# Sequence replacements in a nanobody against a bacterial EndoU protein

The target is a bacterial EndoU nuclease domain-containing protein from Alphaproteobacteria.

Target sequence: MAKEKPKDSIIAVRIAGGVRFAATAQNHIMLGDSTNGPGAHTGLHSFNVAAGQYPTRTVNITEHDSRVNDIYTASVSLRGGKAPKVSSFFPSDMDWNAIKAAITEAWEDCQIYAPQSEIYRQMMAKYNLGMCGMATIAGQRIWIGSMKSGKGPNGIETAFPAVNNKFN

Starting nanobody, numbered sequentially like the target: EVQLQASGGGLVQAGGSLRLSCAASRSLSDLLKMGWYRQAPGKQRELVASIFSDGSTSYPDSVKGRFAISRDNAENTVYLQMNSLKPEDTAVYYCNTLTNTGRNFWGQGTQVTVSS

Here is the predicted structure of the unmutated complex.
């Protein structure tokens, strides 16, 4: 999945602490937060094909990425829940290890290029992100964003792909 | 619950073609996505084609241009046309669906064997 980084020795020093994932990140990203009780929905950026049955949801696709159609946004709601949440989704054949690797690649890409690139800073400012970087998914360079920078004591709690180079 | 029945596998010479079918027990309008996956012995299962309810399709580079996924809503069936087959396409092919309620279901596999 993820490929080697340019200028590894310099970036390795800057990320000697590395990217960290919050203990809840896997469940939050892969399954959504089903522990919030009936009618609530948070997280959920994967419908991985190896996952079991989810709680009943209503899912409506709103936009496909034009380069990787299995990256998309969808409106998702739980039965009896609050207003639907629009989430973006990683391809369904990516398991947690693959998604974690893609998020890690994007985080490292962000560390390399955000200090020197107006585009990265503009993306983060436009979408109110703490981290935004690119990873290779299905042979395409895809923006991955997170509300958290990944440098805090809890690490990354969530991360999600852009669709058509936009975050929702 | 969705039952999926895959068929159409077989033995074919390299360069040949096969068409796989996956019949669903529900209307395709209730299914968000239908997909074909393959697994060769000792390898991880990999996506080879998907089609969404809105007609959008996706292929990995390894099959792009050679495989085509399509659907027939009247027959509740999705097809995989496989052209220019290579020995490395040899695998068990599985169809899968993601329903519009966010649930995955798998069909039984159908064997495709490509001889050189």
């Amino acid at each position: 999945m993820a490929k080697e980084k340019p200028k590894d020795s310099i970036i390795a020093v800057r990320i000697a602490g590395g990217v960290r994932f919050a203990a809840t990140a896997q469940n939050h990203i892969m399954l959504g937060d089903s522990t919030n009780g009936p009618g609530a929905h948070t997280g959920l950026h994967s419908f991985n094909v190896a996952a079991g049955q989810y709680p009943t949801r209503t899912v409506n696709i709103t936009e496909h990425d034009s380069r990787v159609n299995d990256i998309y946004t969808a409106s998702v709601s739980l039965r009896g829940g609050k207003a639907p949440k629009v989430s973006s989704f990683f391809p369904s054949d990516m398991d947690w290890n693959a998604i974690k690797a893609a998020i890690t690649e994007a985080w490292e890409d962000c560390q390399i290029y955000a200090p020197q690139s107006e585009i990265y800073r503009q993306m983060m400012a436009k979408y109110n992100l703490g981290m935004c970087g690119m990873a290779t998914i299905a042979g395409q360079r895809i923006w991955i964003g997170s509300m958290k920078s990944g440098k805090g004591p809890n690490g990354i709690e969530t991360a999600f792909p852009a669709v058509n180079n936009k975050f929702n | 619950e969705v039952q999926l029945q895959a068929s159409g596998g077989g033995l074919v010479q390299a360069g040949g073609s096969l068409r796989l079918s996956c019949a669903a027990s529900r209307s395709l309008s209730d299914l968000l996505k239908m997909g074909w996956y393959r697994q060769a012995p000792g390898k991880q299962r990999e996506l080879v084609a998907s089609i969404f309810s809105d007609g959008s399709t996706s292929y990995p580079d390894s099959v792009k241009g050679r495989f085509a996924i399509s659907r027939d809503n009247a027959e509740n069936t999705v097809y995989l046309q496989m052209n220019s087959l290579k020995p490395e396409d040899t695998a068990v092919y599985y169809c899968n669906t993601l329903t519009n309620t966010g649930r995955n279901f798998w069909g039984q596999g159908t064997q495709v064997t490509v001889s050189s």

All structures and effects of replacements described here come from computational prediction, not measurement.

## Design 1: D54E + S56G + T57G

In the binder's CDR2, Asp54 hydrogen-bonds to target His64, Ser56 rests against that histidine, and Thr57 makes a backbone hydrogen bond to target Asn69. Replacing all three ranks worse, and the nanobody cannot be placed reliably. The glycines may loosen the loop, though the longer glutamate could also contribute.

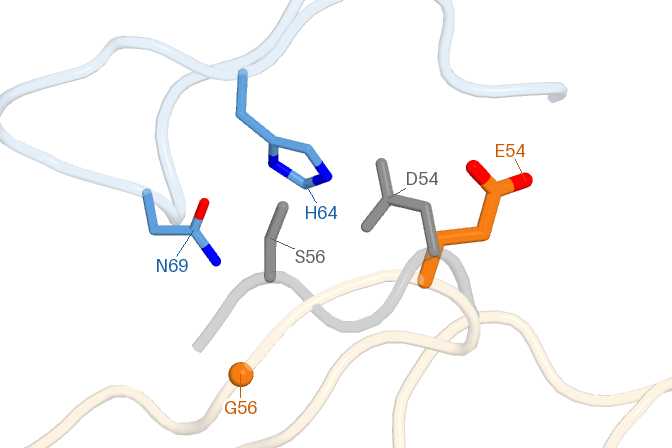
S56G and D54E near target His64 and Asn69, with old side chains gray, new ones orange and target residues blue. Dashes in these pictures mark polar contacts in a single prediction; the text counts only contacts that most of the models share.

## Design 2: D54Q + S56G

This design replaces Asp54 and Ser56, both neighbors of target His64, but keeps Thr57. It too ranks worse, with an uncertain binding position. Sparing Thr57 is therefore not enough, suggesting that one or both residues beside the histidine matter.

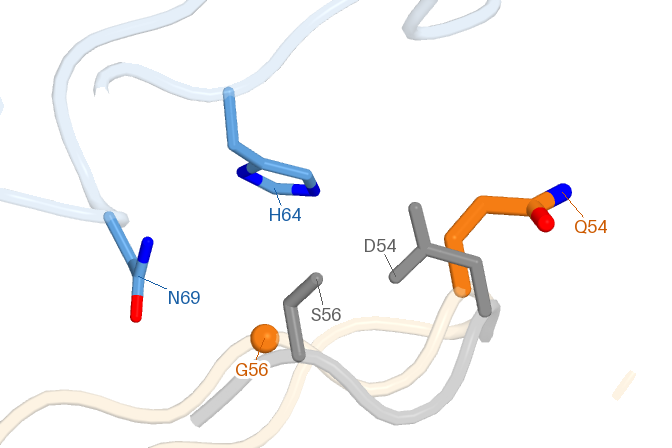
D54Q and S56G near target His64 and Asn69.

## Design 3: L98F

Leu98, in CDR3, lies against target Phe47. Phenylalanine is predicted to be tolerated, with no real change in rank, and is not kept. The larger ring also reaches target Asn48 and Val49, but the extra contact brings no evident benefit.

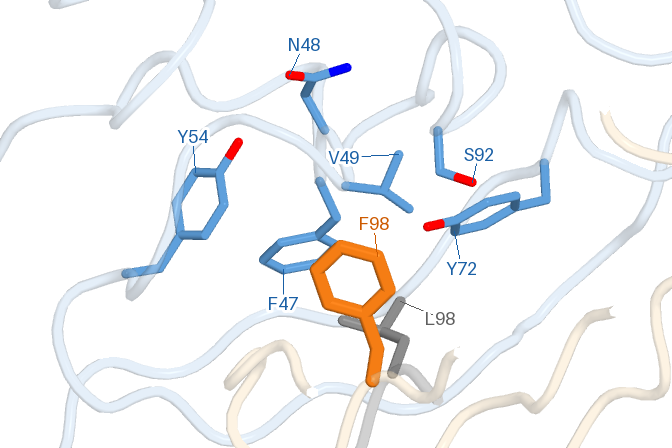
L98F among target Phe47, Asn48, Val49, Tyr54, Tyr72 and Ser92.

## Design 4: F52N

The binder's Phe52, in CDR2, nestles among target Ile61, His64, Asn69, Asp70 and Tyr72. With asparagine there, the design is expected to be a weaker binder. No dependable complex emerges, probably because a small polar amide cannot replace the ring's broad nonpolar surface.

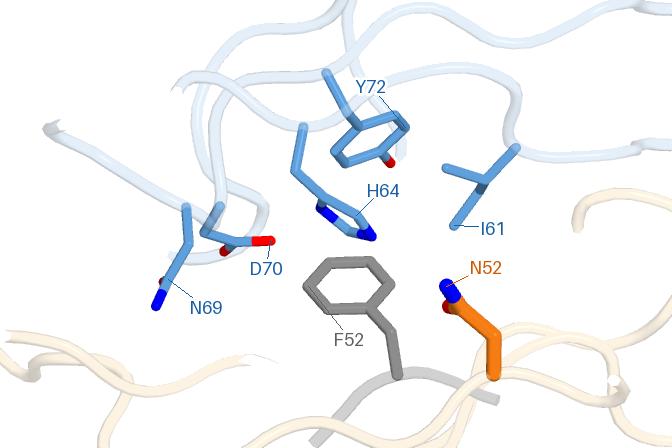
F52N among target Ile61, His64, Asn69, Asp70 and Tyr72.

## Design 5: D54T + N100K

Asp54 hydrogen-bonds to target His64, while CDR3's Asn100 pairs backbone to backbone with target Val59. The double replacement ranks better and becomes the parent sequence.

Both bonds survive. Thr54 adds side-chain contact with target Ile61 and His64, and binder Ser56 gains a hydrogen bond to target Asn69, although framework Tyr37 loses its bond to target Ser92. Threonine's methyl and hydroxyl plausibly suit this partly nonpolar patch, but its effect cannot be separated from the lysine's.

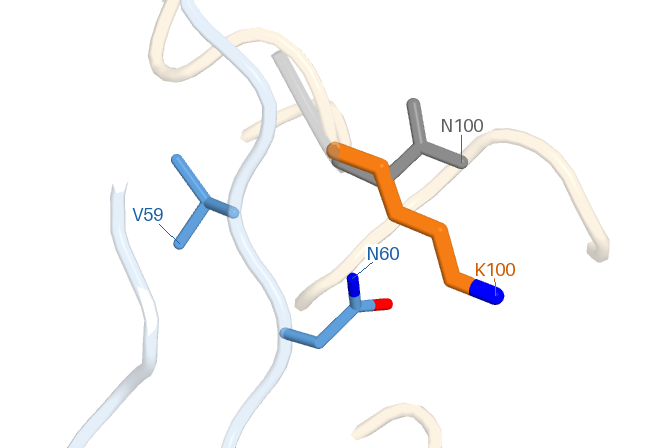
N100K beside target Val59 and Asn60.

## Design 6: L98F

Leu98, still touching target Phe47, is replaced again, now alongside Thr54 and Lys100. This time phenylalanine is predicted to be advantageous, and it is carried forward.

The ring again meets target Phe47, Asn48 and Val49, and binder Leu32 now also reaches Phe47. Such similar contacts do not readily explain the difference from design 3; the replacement's value seems to depend on the surrounding sequence.

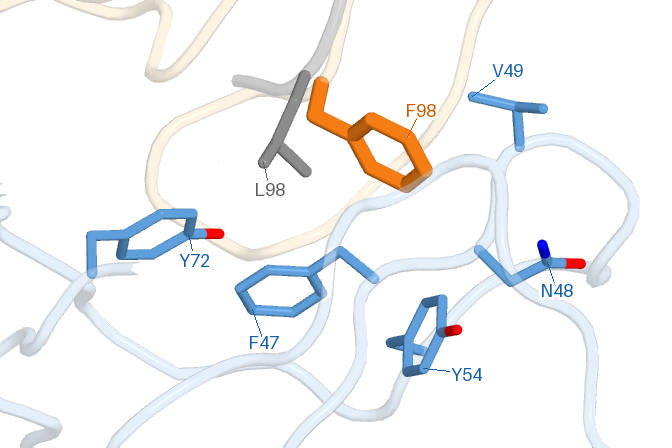
L98F among target Phe47, Asn48, Val49, Tyr54 and Tyr72.

## Design 7: T57K + R103S + N104Y

In the parent sequence, Thr57 only grazes target Asn69. In CDR3, Arg103 has no consistent partner and Asn104 just brushes target Val49. The design ranks better, and all three replacements are kept.

Lys57 and Ser103 make only marginal contact. Tyr104, however, lies against target Phe47, Asn48 and Val49, hydrogen-bonds to the Phe47 backbone, and pairs its own backbone with target Gly52. Binder Thr101 and Gly102 gain backbone hydrogen bonds to target Thr56 and Tyr54, respectively, while Leu32 leaves target Phe47 and Phe98 leaves target Val49. The tyrosine may anchor CDR3, though it is not tested alone.

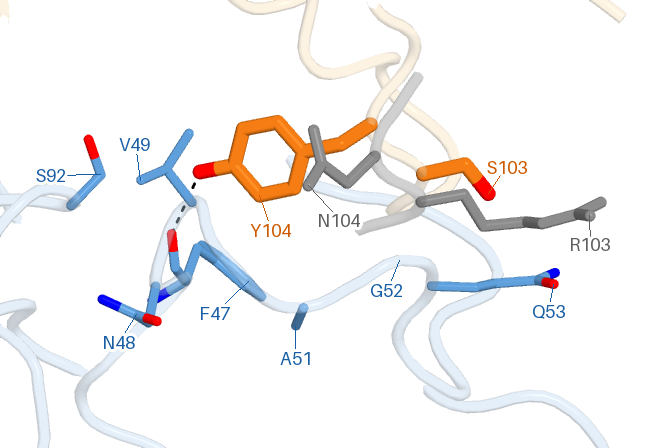
N104Y and R103S near target Phe47, Asn48, Val49, Gly52 and Gln53.

## Design 8: G102L

Gly102 shares a backbone hydrogen bond with target Tyr54. Leucine here ranks far worse than the parent sequence. It contacts target Phe47, Tyr54, Arg57 and Val59, but its backbone bond switches to target Gly52, and the hydrogen bonds from Thr101 to target Thr56 and Tyr104 to target Phe47 disappear. Making room for the side chain probably distorts the loop.

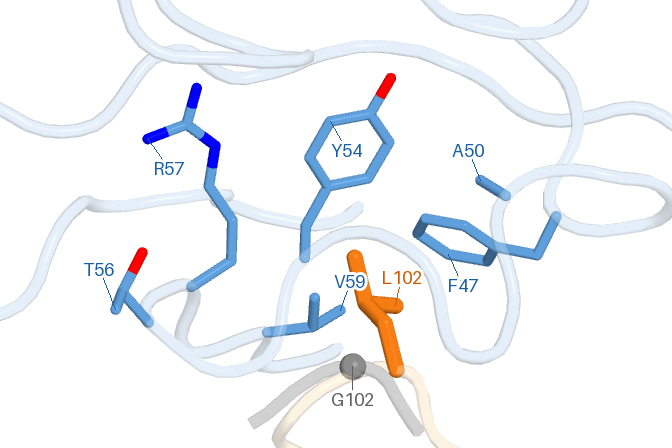
G102L among target Phe47, Ala50, Tyr54, Thr56, Arg57 and Val59.

## Design 9: K100D + S103N

Lys100 pairs with the backbone of target Val59, and Ser103 skims target Gly52 and Gln53. Together, these replacements are predicted to be severely damaging.

Asp100 keeps the backbone bond and Asn103 stays peripheral, yet the nanobody shifts, separating Thr54 from target Ile61, Phe98 from target Tyr54, and Thr101 from target Thr56. Charge reversal is a possible cause, but the local contacts do not settle it.

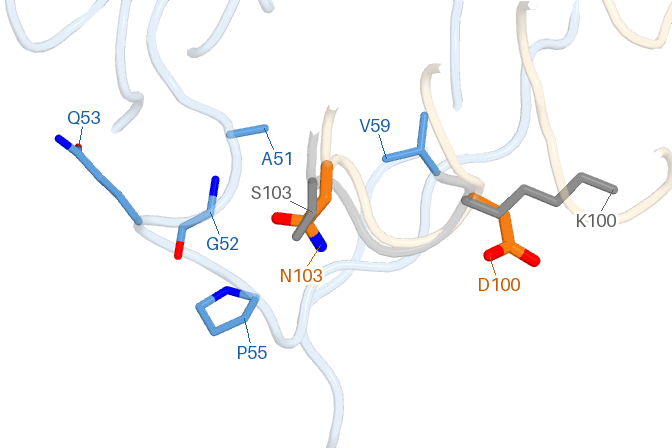
K100D and S103N near target Ala51, Gly52, Gln53, Pro55 and Val59.

## Design 10: G102S

Serine replaces Gly102, the backbone partner of target Tyr54. The design ranks about level, so the parent sequence stands. Ser102 bonds instead to the backbones of target Pro55 and Arg57. These bonds may offset the contacts that Phe98 and Thr101 lose with target Tyr54 and Thr56.

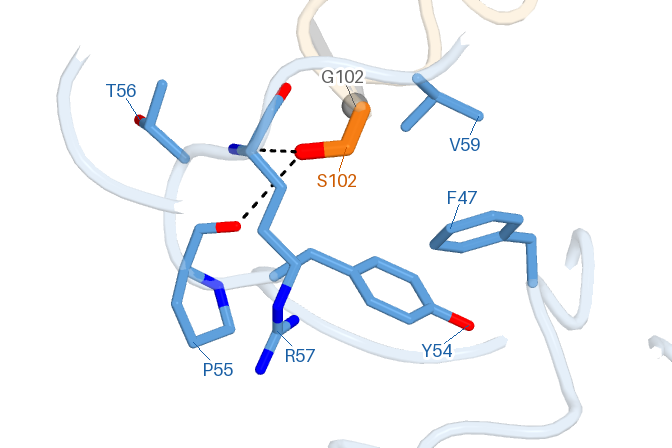
G102S near target Phe47, Tyr54, Pro55, Thr56, Arg57 and Val59.

## Design 11: L32F + S103K + Y104A

CDR1's Leu32 sits against target Val59 and Ile61, Ser103 is at the interface's edge, and Tyr104 covers target Phe47 through Val49. A much weaker binder is expected from this combination.

The nanobody moves, and neither Lys103 nor Ala104 holds a contact. Phe32 keeps target Ile61 but trades Val59 for Phe47 and Tyr72, while binder Phe52 loses target Tyr72. Removing the tyrosine is a likely cost, and crowding by Phe32 may add to it.

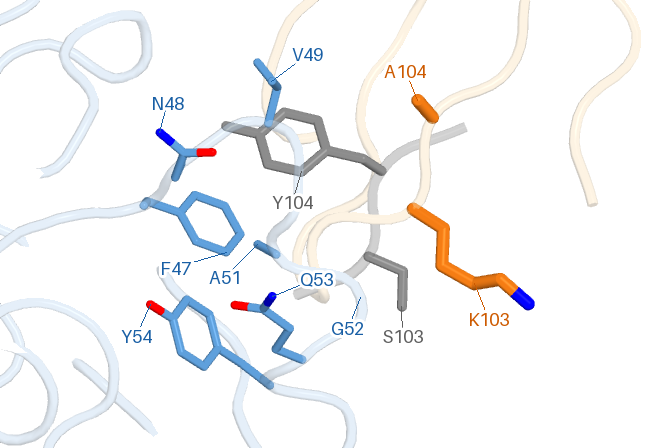
Y104A and S103K near target Phe47, Asn48, Val49, Gly52 and Gln53.

## Design 12: G102K

Gly102, bonded to the target's Tyr54 backbone, now becomes a long, charged lysine. The result ranks far worse. In a shifted complex, Lys102 hydrogen-bonds to the backbones of target Met30, Asn48 and Gly52, while Thr101 and Tyr104 lose the same bonds as in design 8. Since leucine also fares poorly and serine is tolerated, size is a likelier problem than charge.

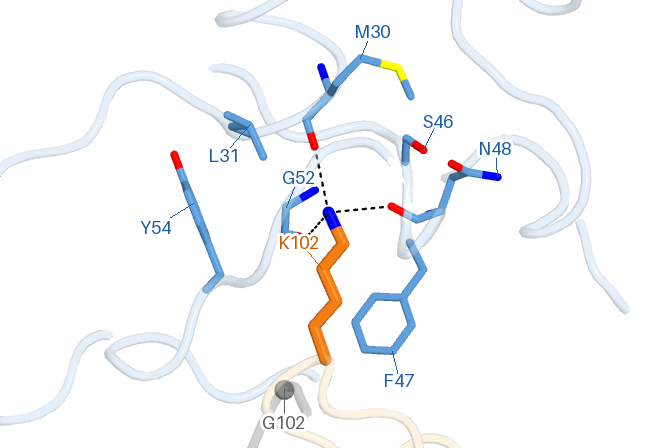
G102K among target Met30, Phe47, Asn48, Gly52 and Tyr54.

## Design 13: K100R + G102F + Y104F

Lys100, Gly102 and Tyr104 pair with the backbones of target Val59, Tyr54 and Gly52, respectively. Replacing them is predicted to be highly damaging.

The binder repositions, with Phe102 against target Leu44, Phe47, Ala50, Arg57 and Val59. Arg100 keeps its backbone bond, but Phe104 merely brushes target Ala51, and framework Trp106 loses target Val49. The ring at 102 may displace residue 104, whose missing hydroxyl could also matter.

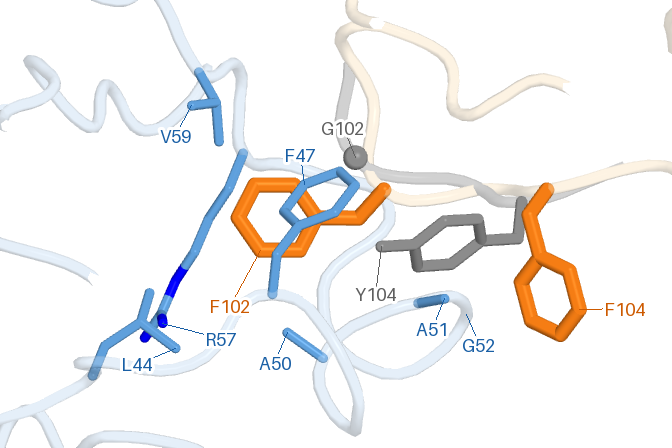
G102F and Y104F near target Leu44, Phe47, Ala50, Ala51, Arg57 and Val59.

## Design 14: L32W + F52Y + G102T

Leu32 touches target Val59 and Ile61, Phe52 sits among target residues including Ile61 and Tyr72, and Gly102 bonds to target Tyr54. This design is expected to be a far weaker binder, and its placement is unreliable. Every replacement adds bulk, so crowding is plausible, but none can be singled out.

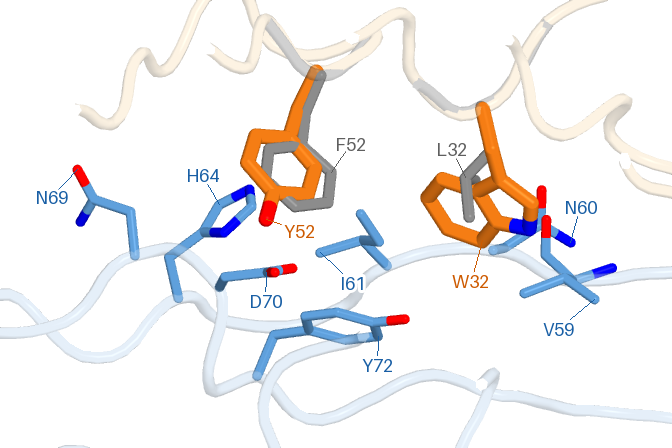
F52Y and L32W, overlaid on the earlier design's pose, near target Val59, Ile61, His64, Asn69, Asp70 and Tyr72.

## Design 15: K100R

Lys100 engages target Val59 through its backbone. Arginine leaves the rank essentially unchanged and is not adopted. It preserves that bond and adds another to target Asn60, perhaps worth little because water can satisfy the same groups. This tolerance points toward the other two replacements as the problem in design 13.

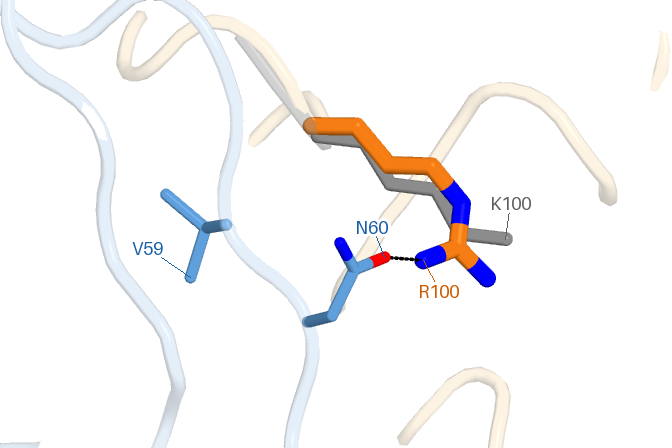
K100R beside target Val59 and Asn60.

## Design 16: T54S + G102L

The binder's Thr54 contacts target Ile61 and His64, and Gly102 pairs with target Tyr54. The design ranks far worse, with no trustworthy arrangement of the complex. G102L alone is already very damaging in the predictions, so the cost of removing threonine's methyl group remains unknown.

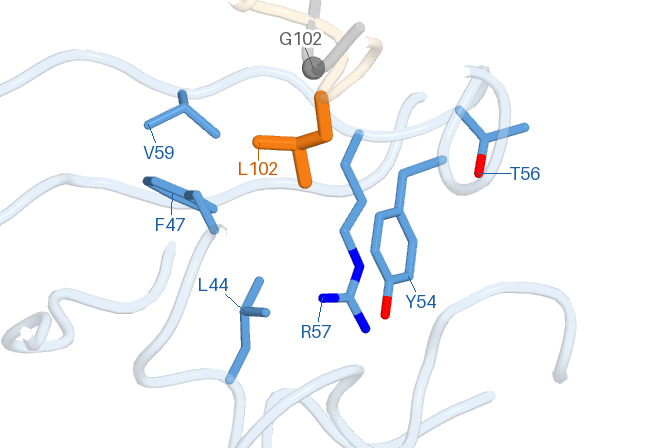
G102L among target Leu44, Phe47, Tyr54, Thr56, Arg57 and Val59.

## The resulting nanobody

Design 7 is the best overall. It carries D54T + T57K + L98F + N100K + R103S + N104Y, ranks far better than the start, and has a confidently predicted interface.

Final sequence: EVQLQASGGGLVQAGGSLRLSCAASRSLSDLLKMGWYRQAPGKQRELVASIFSTGSKSYPDSVKGRFAISRDNAENTVYLQMNSLKPEDTAVYYCNTFTKTGSYFWGQGTQVTVSS

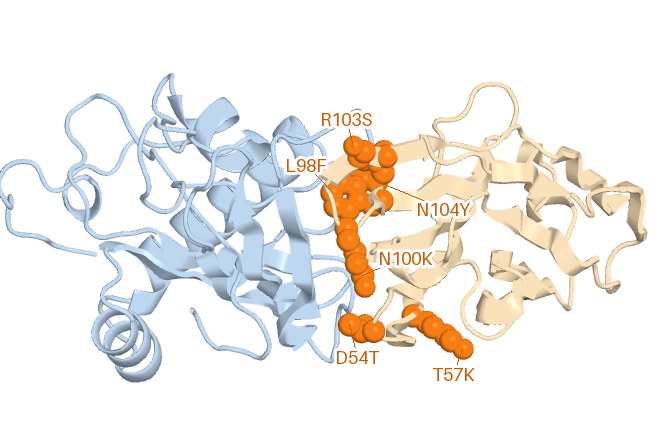
The whole final complex, with the target pale blue, the binder pale orange and side chains that differ from the start as orange spheres.

## What this target wants from a binder

The predictions favor aromatic side chains at two patches. Binder Phe52 occupies the surface around target Ile61, His64 and Tyr72, supported by nonpolar Leu32 and the small hydroxyl-bearing Thr54 and Ser56. Binder Phe98 and Tyr104 gather around target Phe47, while framework Tyr37 and Trp106 cover target Val49. Binder Lys33, never varied, supplies a salt bridge to target Asp70.

They also favor a CDR3 that lies close enough to form backbone hydrogen bonds, with lysine or arginine at binder position 100 and glycine, or alternatively serine, at 102. They disfavor bulky residues at 102, even when these add contacts, and asparagine at 52. Combined replacements suggest, less certainly, avoiding glycine at 56, aspartate at 100, large rings at 32 and the loss of Tyr104.